Interviewer: The target is thioredoxin, with this sequence: MSDHIKTVTDASFEQDVINSSKPVLVDFWAEWCGPCRALTPILEEVAATHSKDMTFAKINIDENPQAPAKFGVMSIPTLILFKNGQVEAVKMGLLSKSQLSAFVESNL

The starting design is a 91-residue minibinder: GEEEEKLERIKEKLMEMAKEIKNREAEELGADLELDGVNVLLRRESSGEYVFRVFLWLVAPYGEMSKEDEEKLRRIHKRIVEAAREYLKQQ

Computed backbone of the complex, before any changes:
């Protein structure tokens, strides 16, 4: 677990994501998903740069089935950007550092 | 135990069905979509009801999915869910 990425659960999702005063980028992932594991170091790099402007979070979909069901997550990795408790944008699949940085920066 | 073994056999069958549907439907839909895999999470609730979720994931190391490809993914996912639900009715 990195210093810049918050672990979110079904129980904490309302507080950590919906009620957040900053935009929250949520990474839906699982241990059995190779591309999800490849995304983690990229997410850590981008989070280190942008953590003051955006909260970066991960939720394990094996352990937390409610959030992926509520937001219609059917593939992983999936990144969902929340602003003021609402879904602002969705990205499916593995992103490069430059792709992820561009996505984050365009949504600050 | 016997219930755990049954659950594992059902999960194995659902996984087989999901992989077959993923491969067949991706081919039929003209796949530029690199689907690496599929997983079916299966639990039996205390009520005796089976609850499951289907997740797909992509092979391509870097790529943005077009809206057309998202629709293809949704159709593949839906067909897997429908097949899984029908199979579970028989269990």

How does it sit on the target?

Designer: Nothing here comes from an assay; the structures and all effects on binding are computed predictions. The binder's second strand lies along a target loop, with binder L56 making backbone hydrogen bonds to target M74 and I76. On that strand, R53 touches target A69, F55 rests against target W32, I61, P68 and V73, and W57 meets target W32, C33, P35 and I76.

From the binder's first strand, N39 and L41 reach target W32 and D62. A binder loop carrying Y62, E64 and M65 lies by the target's K91 to S96 stretch, and L73, R74 and H77 of the binder's second helix gather around target M74.

Interviewer: The first step swaps R to M at position 53. Would one anticipate a drop in predicted binding?

Designer: No, comparable binding is anticipated. Methionine keeps the contact with target A69 and adds P68, which suggests that arginine's charge is dispensable beside these nonpolar residues. The starting design remains the template, meaning the best design so far, on which each swap is made.

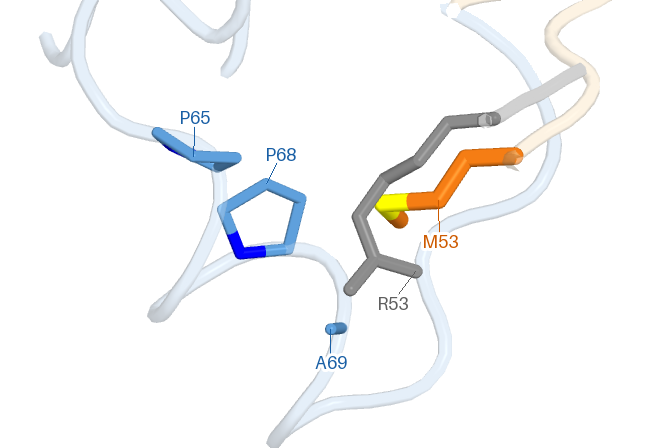
R to M at binder position 53, with the old side chain gray, the new one orange, and target P65, P68 and A69 blue. These views use one predicted model apiece and draw its polar contacts as dashes; the description keeps to bonds found in a majority of the models.

Interviewer: Does M to N at position 65 make the binder less effective?

Designer: No, it is predicted to be about equally effective. The shorter, polar side chain lets go of target M92. Other contacts shift too: binder L58 picks up target S75 and M92, while binder Y62 leaves target L94 and L95. Gains and losses may cancel, and the template keeps methionine.

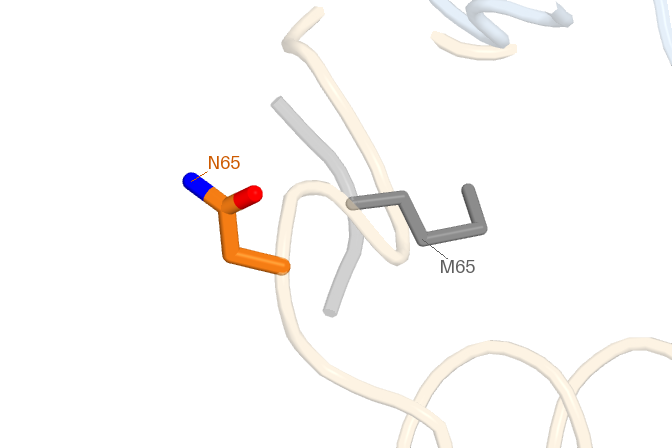
M to N at binder position 65, with the old binder laid onto the new pose.

Interviewer: Does K to F at position 22 leave binding unchanged?

Designer: No, predicted binding goes up a great deal. The contacts don't explain it: this position in the first helix has no lasting contact with the target before or after, and binder M65 and E70 even lose touch with target M92. Phenylalanine may stabilize the binder's own fold, but that is conjecture. F22 joins the template.

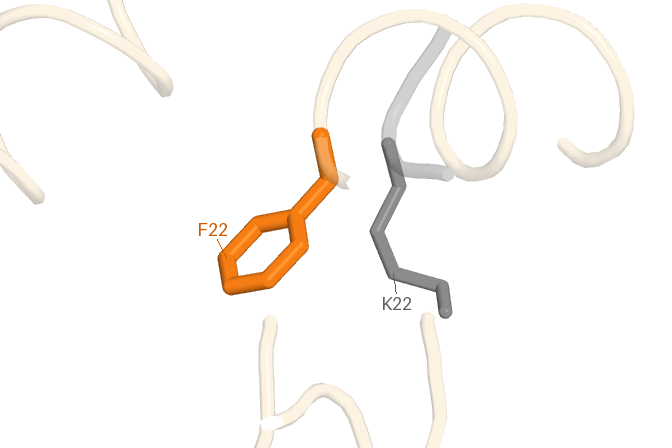
K to F at binder position 22.

Interviewer: Is M to F at position 65 an improvement or a regression?

Designer: A predicted regression. In this template the loop methionine has no stable partner on the target. Phenylalanine reaches target M92, and binder E70 regains that contact too. Perhaps the rigid ring costs the loop more than the added packing repays. M65 stays.

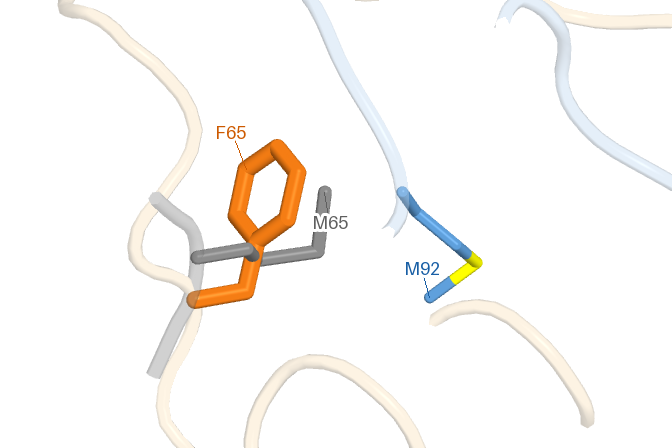
M to F at binder position 65, beside target M92.

Interviewer: Could R to K at position 74 weaken the interaction?

Designer: Unlikely; it is expected to stay similar. Both residues lean from the second helix onto target M74, and both offer a long hydrocarbon stem with a positive tip, so they probably do the same job. The template is unchanged.

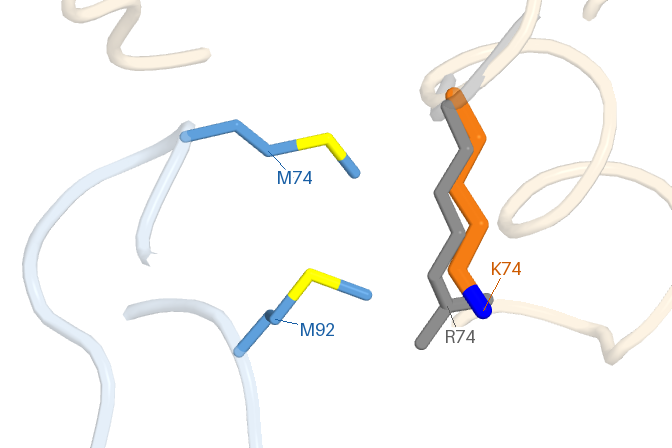
R to K at binder position 74, with target M74 and M92.

Interviewer: Briefly, what does W to A at position 57 do to binding?

Designer: Improves it greatly, in the predictions. Alanine still touches target W32 and C33 but gives up P35. Meanwhile binder D36 comes against target P35 and hydrogen bonds to the backbone of target G34, and binder N39 gains a hydrogen bond to target D62. The likely reading is that tryptophan is too bulky here, and a methyl group lets the neighbouring strand settle in. A57 is carried forward.

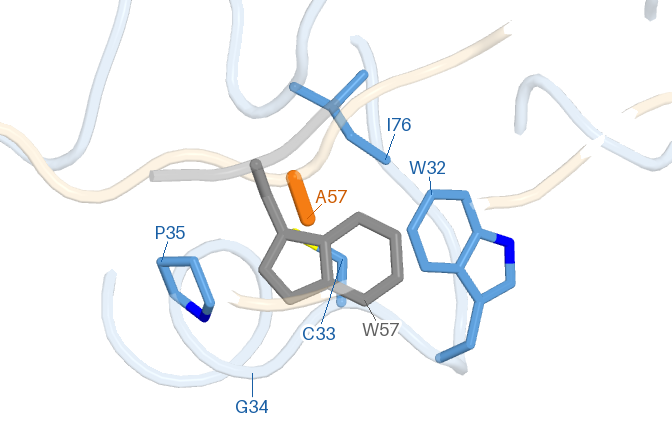
W to A at binder position 57, with target W32, C33, G34, P35 and I76.

Interviewer: The next step pairs L to Y at position 56 with R to H at position 74. Is this variant expected to bind less well than the template?

Designer: No, about the same is anticipated. Tyrosine preserves the backbone bonds to target M74 and I76 and the contact with S75, and adds packing against target M74. Histidine touches that methionine as arginine does. The pair seems tolerated, though opposing effects could be hidden, and neither swap is kept.

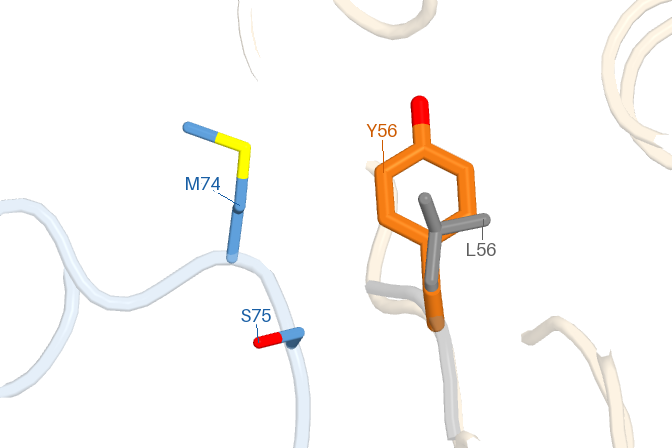
L to Y at binder position 56, with target M74 and S75.

Interviewer: Does L to H at position 58 render the binder less effective?

Designer: Yes, less effective, as modelled. Leucine lies against target S75 and makes a backbone hydrogen bond with target I76. Histidine only grazes those residues and target P35, M92 and G93. A polar ring probably sits poorly in this largely nonpolar spot, loosening the strand pairing. L58 stays.

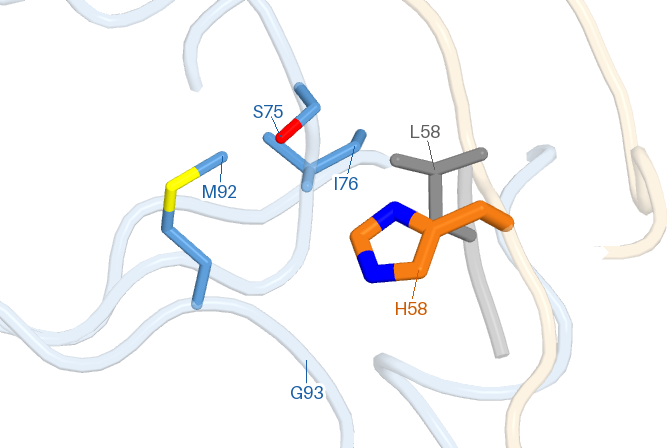
L to H at binder position 58, with target S75, I76, M92 and G93.

Interviewer: Does L to I at position 56 leave binding unchanged?

Designer: No, computed binding goes down. The residue keeps its backbone bonds and its contact with target S75, but binder L58 loses its own contact with that serine. Isoleucine branches right next to the backbone, unlike leucine or the tolerated tyrosine, and may nudge the strand. The template keeps L56.

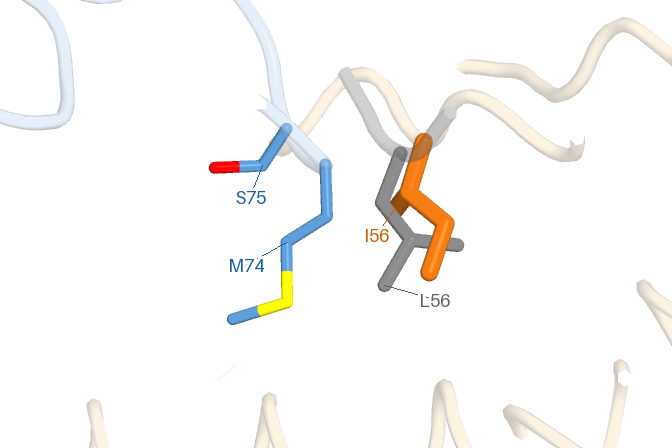
L to I at binder position 56, with target M74 and S75.

Interviewer: Is G to W at position 37 an improvement or a regression over the template?

Designer: A regression in predicted binding. Glycine, on the first strand, only brushes target W32, whereas tryptophan packs against it. The extra contact doesn't account for the result; possibly the binder needs glycine's small size or backbone freedom here. G37 remains.

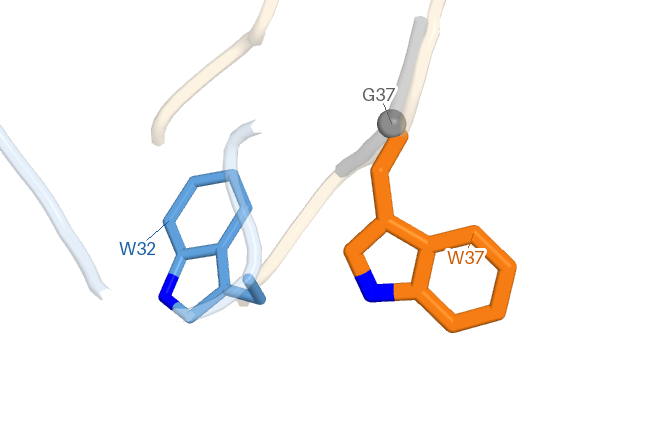
G to W at binder position 37, beside target W32.

Interviewer: Could D to Q at position 36, together with R to M at position 53, weaken the interaction?

Designer: Unlikely; the pair is predicted to strengthen it. Glutamine stays on target P35 but drops the hydrogen bond to G34. Methionine gives up the bond that arginine makes in this template to the backbone of target V73, keeps target A69 and adds P65. Binder E64 also gains a backbone hydrogen bond to target Q99.

Uncharged side chains may suit these proline-bearing surfaces. The methionine alone makes little difference in the starting design, but the template has changed since, so neither swap can take sole credit. Both are carried forward.

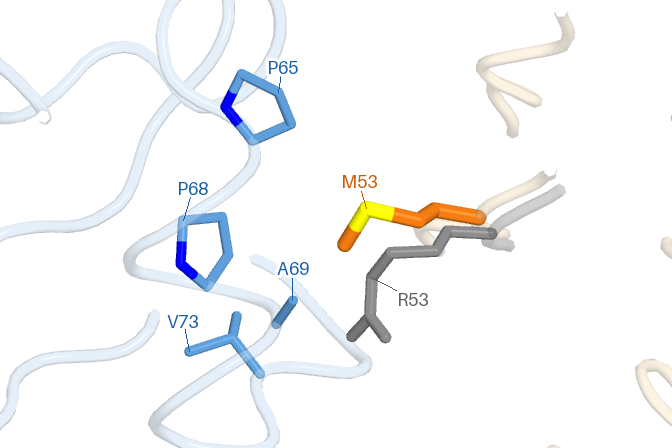
R to M at binder position 53, with target P65, P68, A69 and V73.

Interviewer: Briefly, L to F at position 56 plus R to W at position 74?

Designer: That impairs predicted binding. Phenylalanine holds the backbone bonds and touches target S75, and tryptophan stays on target M74. Despite some new contacts elsewhere, binder L58 loses target S75 and its backbone bond to I76, and binder V59 comes off target P35. The added bulk may lift that end of the strand, though either swap could be responsible. Neither is kept.

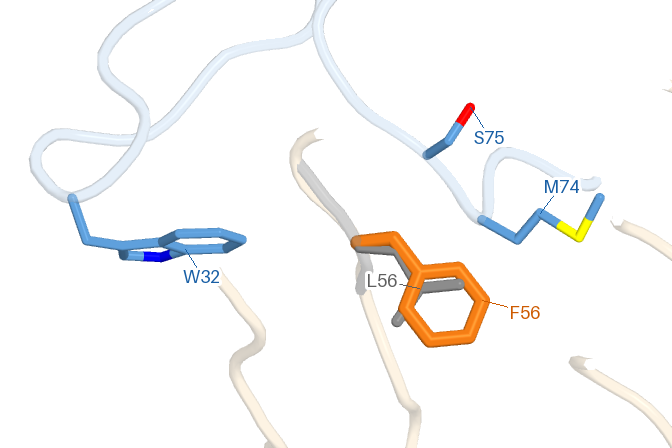
L to F at binder position 56, with target W32, M74 and S75.

Interviewer: Would one anticipate lower predicted binding from F to D at position 55 with A to L at position 57?

Designer: Yes, binding is predicted to be far weaker. In the template, binder F55 covers target W32, I61 and P68, and binder A57 fits against target W32 and C33. The variant cannot be placed reliably on the target, so its contacts are unknown. A charge on a nonpolar patch and crowding at position 57 are both plausible causes. The template stands.

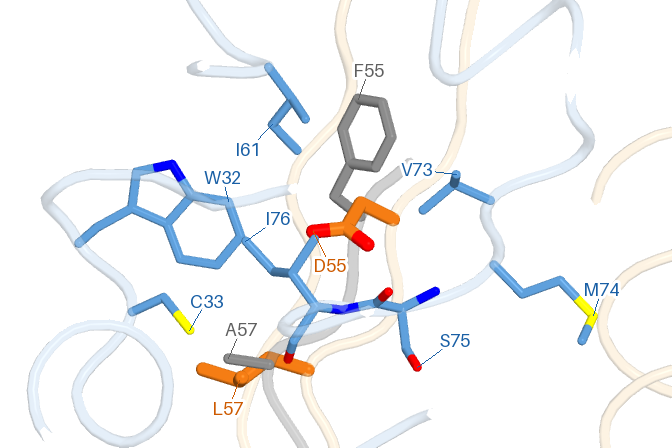
F to D at binder position 55 and A to L at position 57, with target W32, C33, I61 and V73 through I76.

Interviewer: Does A to I at position 57, on its own, make the binder less effective?

Designer: Yes, much less effective by prediction. Isoleucine adds target P35 and I76 to alanine's contacts, but binder F55 loses target W32, binder V59 loses target P35, and binder G63 loses its backbone bond with target L94. As with tryptophan, a larger side chain seems to prop the surfaces apart. A57 stays.

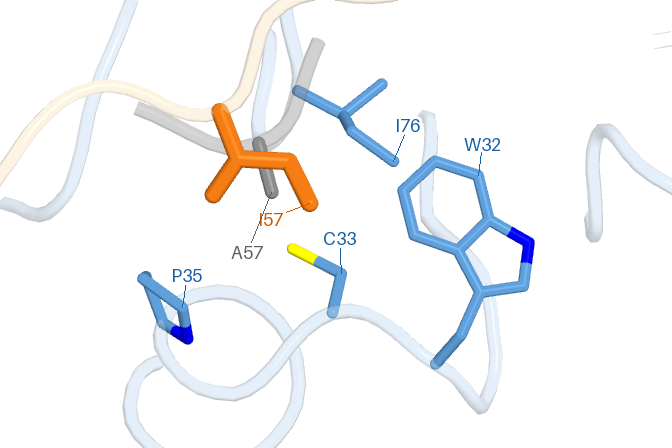
A to I at binder position 57, with target W32, C33, P35 and I76.

Interviewer: Does R to F at position 43 leave binding unchanged?

Designer: Yes, essentially unchanged in the predictions. Neither side chain engages the target consistently from this spot on the first strand, which fits the lack of effect. The template keeps arginine.

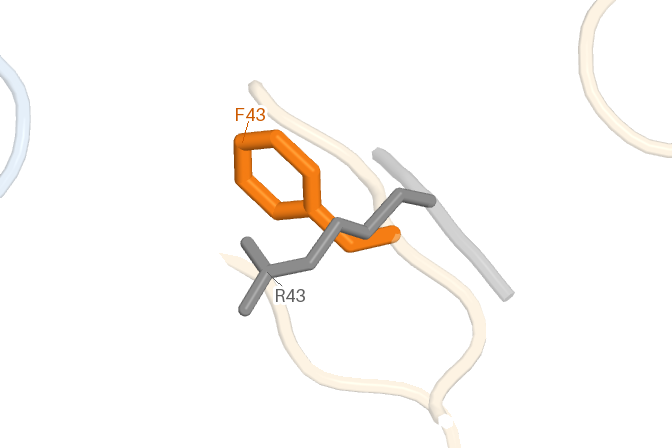
R to F at binder position 43.

Interviewer: Take M to P at position 53 with F to I at position 55. Improvement or regression?

Designer: A computed regression. Proline loses methionine's contacts with target P65 and A69, while isoleucine keeps target W32 and I61 and trades P68 for I76. The binder's loop also loses hydrogen bonds to target L94 and Q99. Proline lacks a backbone NH and often disrupts strands, so it is a reasonable suspect, but this step doesn't isolate it. Both swaps are left behind.

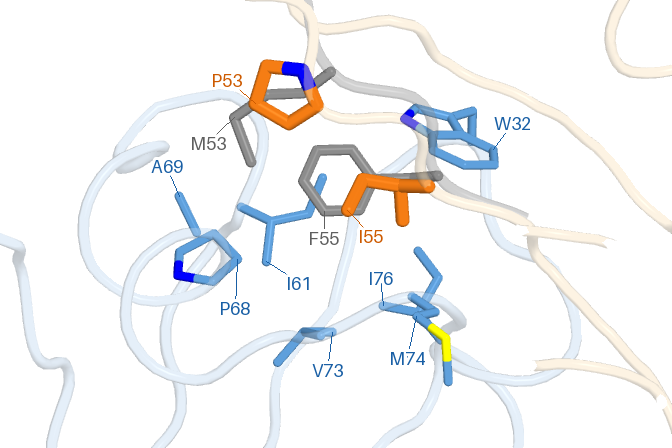
M to P at binder position 53 and F to I at position 55, with target residues including W32, I61, P68, A69 and I76.

Interviewer: Could F to V at position 55 weaken the interaction?

Designer: Unlikely; similar binding is expected. Valine keeps target I61 and exchanges W32 and P68 for S75 and I76. A smaller hydrophobic residue that favors strands can apparently find enough alternative packing. The template retains F55.

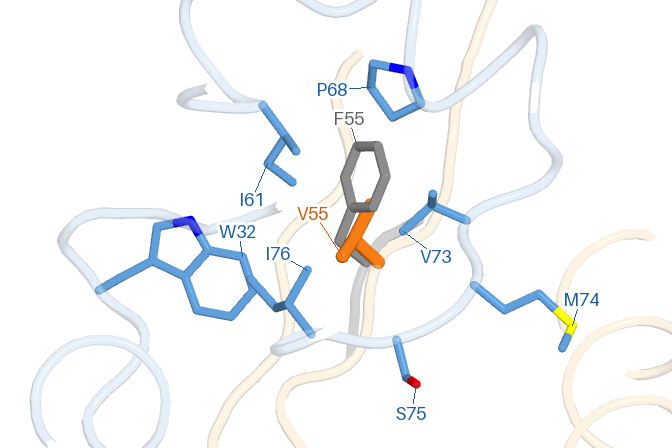
F to V at binder position 55, with target W32, I61, P68 and V73 through I76.

Interviewer: Briefly, Y to D at position 62 and binding?

Designer: No real effect is predicted. This loop residue hydrogen bonds to target Q99 through its backbone in both versions, which may be why such different side chains are interchangeable. Y62 stays.

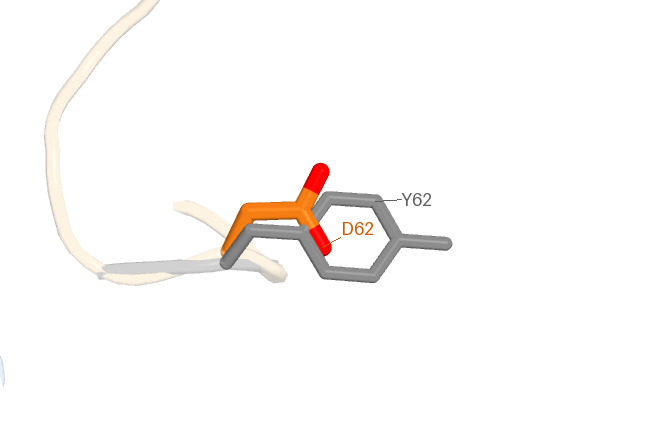
Y to D at binder position 62.

Interviewer: Which design comes out best overall?

Designer: The template carrying K to F at position 22, D to Q at position 36, R to M at position 53 and W to A at position 57. It is predicted to bind far better than the start, and its interface is modelled with confidence. Its sequence is: GEEEEKLERIKEKLMEMAKEIFNREAEELGADLELQGVNVLLRRESSGEYVFMVFLALVAPYGEMSKEDEEKLRRIHKRIVEAAREYLKQQ

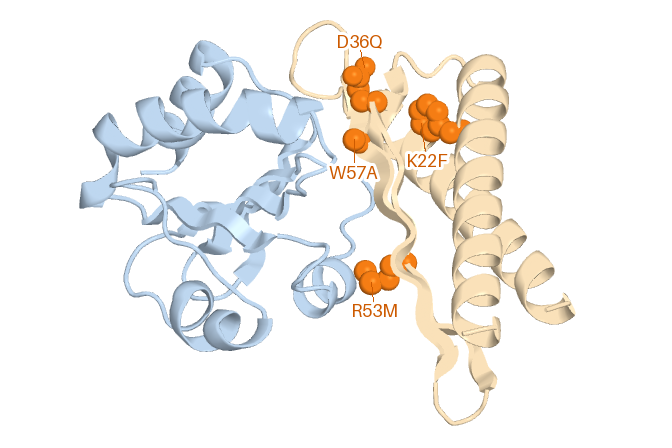
The whole final complex, with the target pale blue, the binder pale orange, and side chains that differ from the start as orange spheres.

Interviewer: So what does this target want from a binder?

Designer: The predictions favor close backbone pairing: binder L56 and L58 along target M74 and I76, and binder G63 and M65 against target L94 and M92. Leucine suits both strand positions, and between them the favored residue is a small alanine facing target W32 and C33. Binder position 55 does well with a hydrophobic side chain, phenylalanine or valine, on target I61.

Around that core, the favored design pairs uncharged Q36 with M53, keeps a salt bridge from binder E64 to target K91, and surrounds target M74 with its own L73, H77 and arginine or lysine at 74. Away from the interface, the predictions strongly prefer binder F22 to lysine.

They disfavor bulk at binder positions 37 and 57, isoleucine at 56, histidine at 58 and phenylalanine at 65. Proline at 53, aspartate at 55, and F56 with W74 are suspect only from paired swaps. Above all, they favor fit over size, since a side chain can touch more of the target and still lower predicted binding.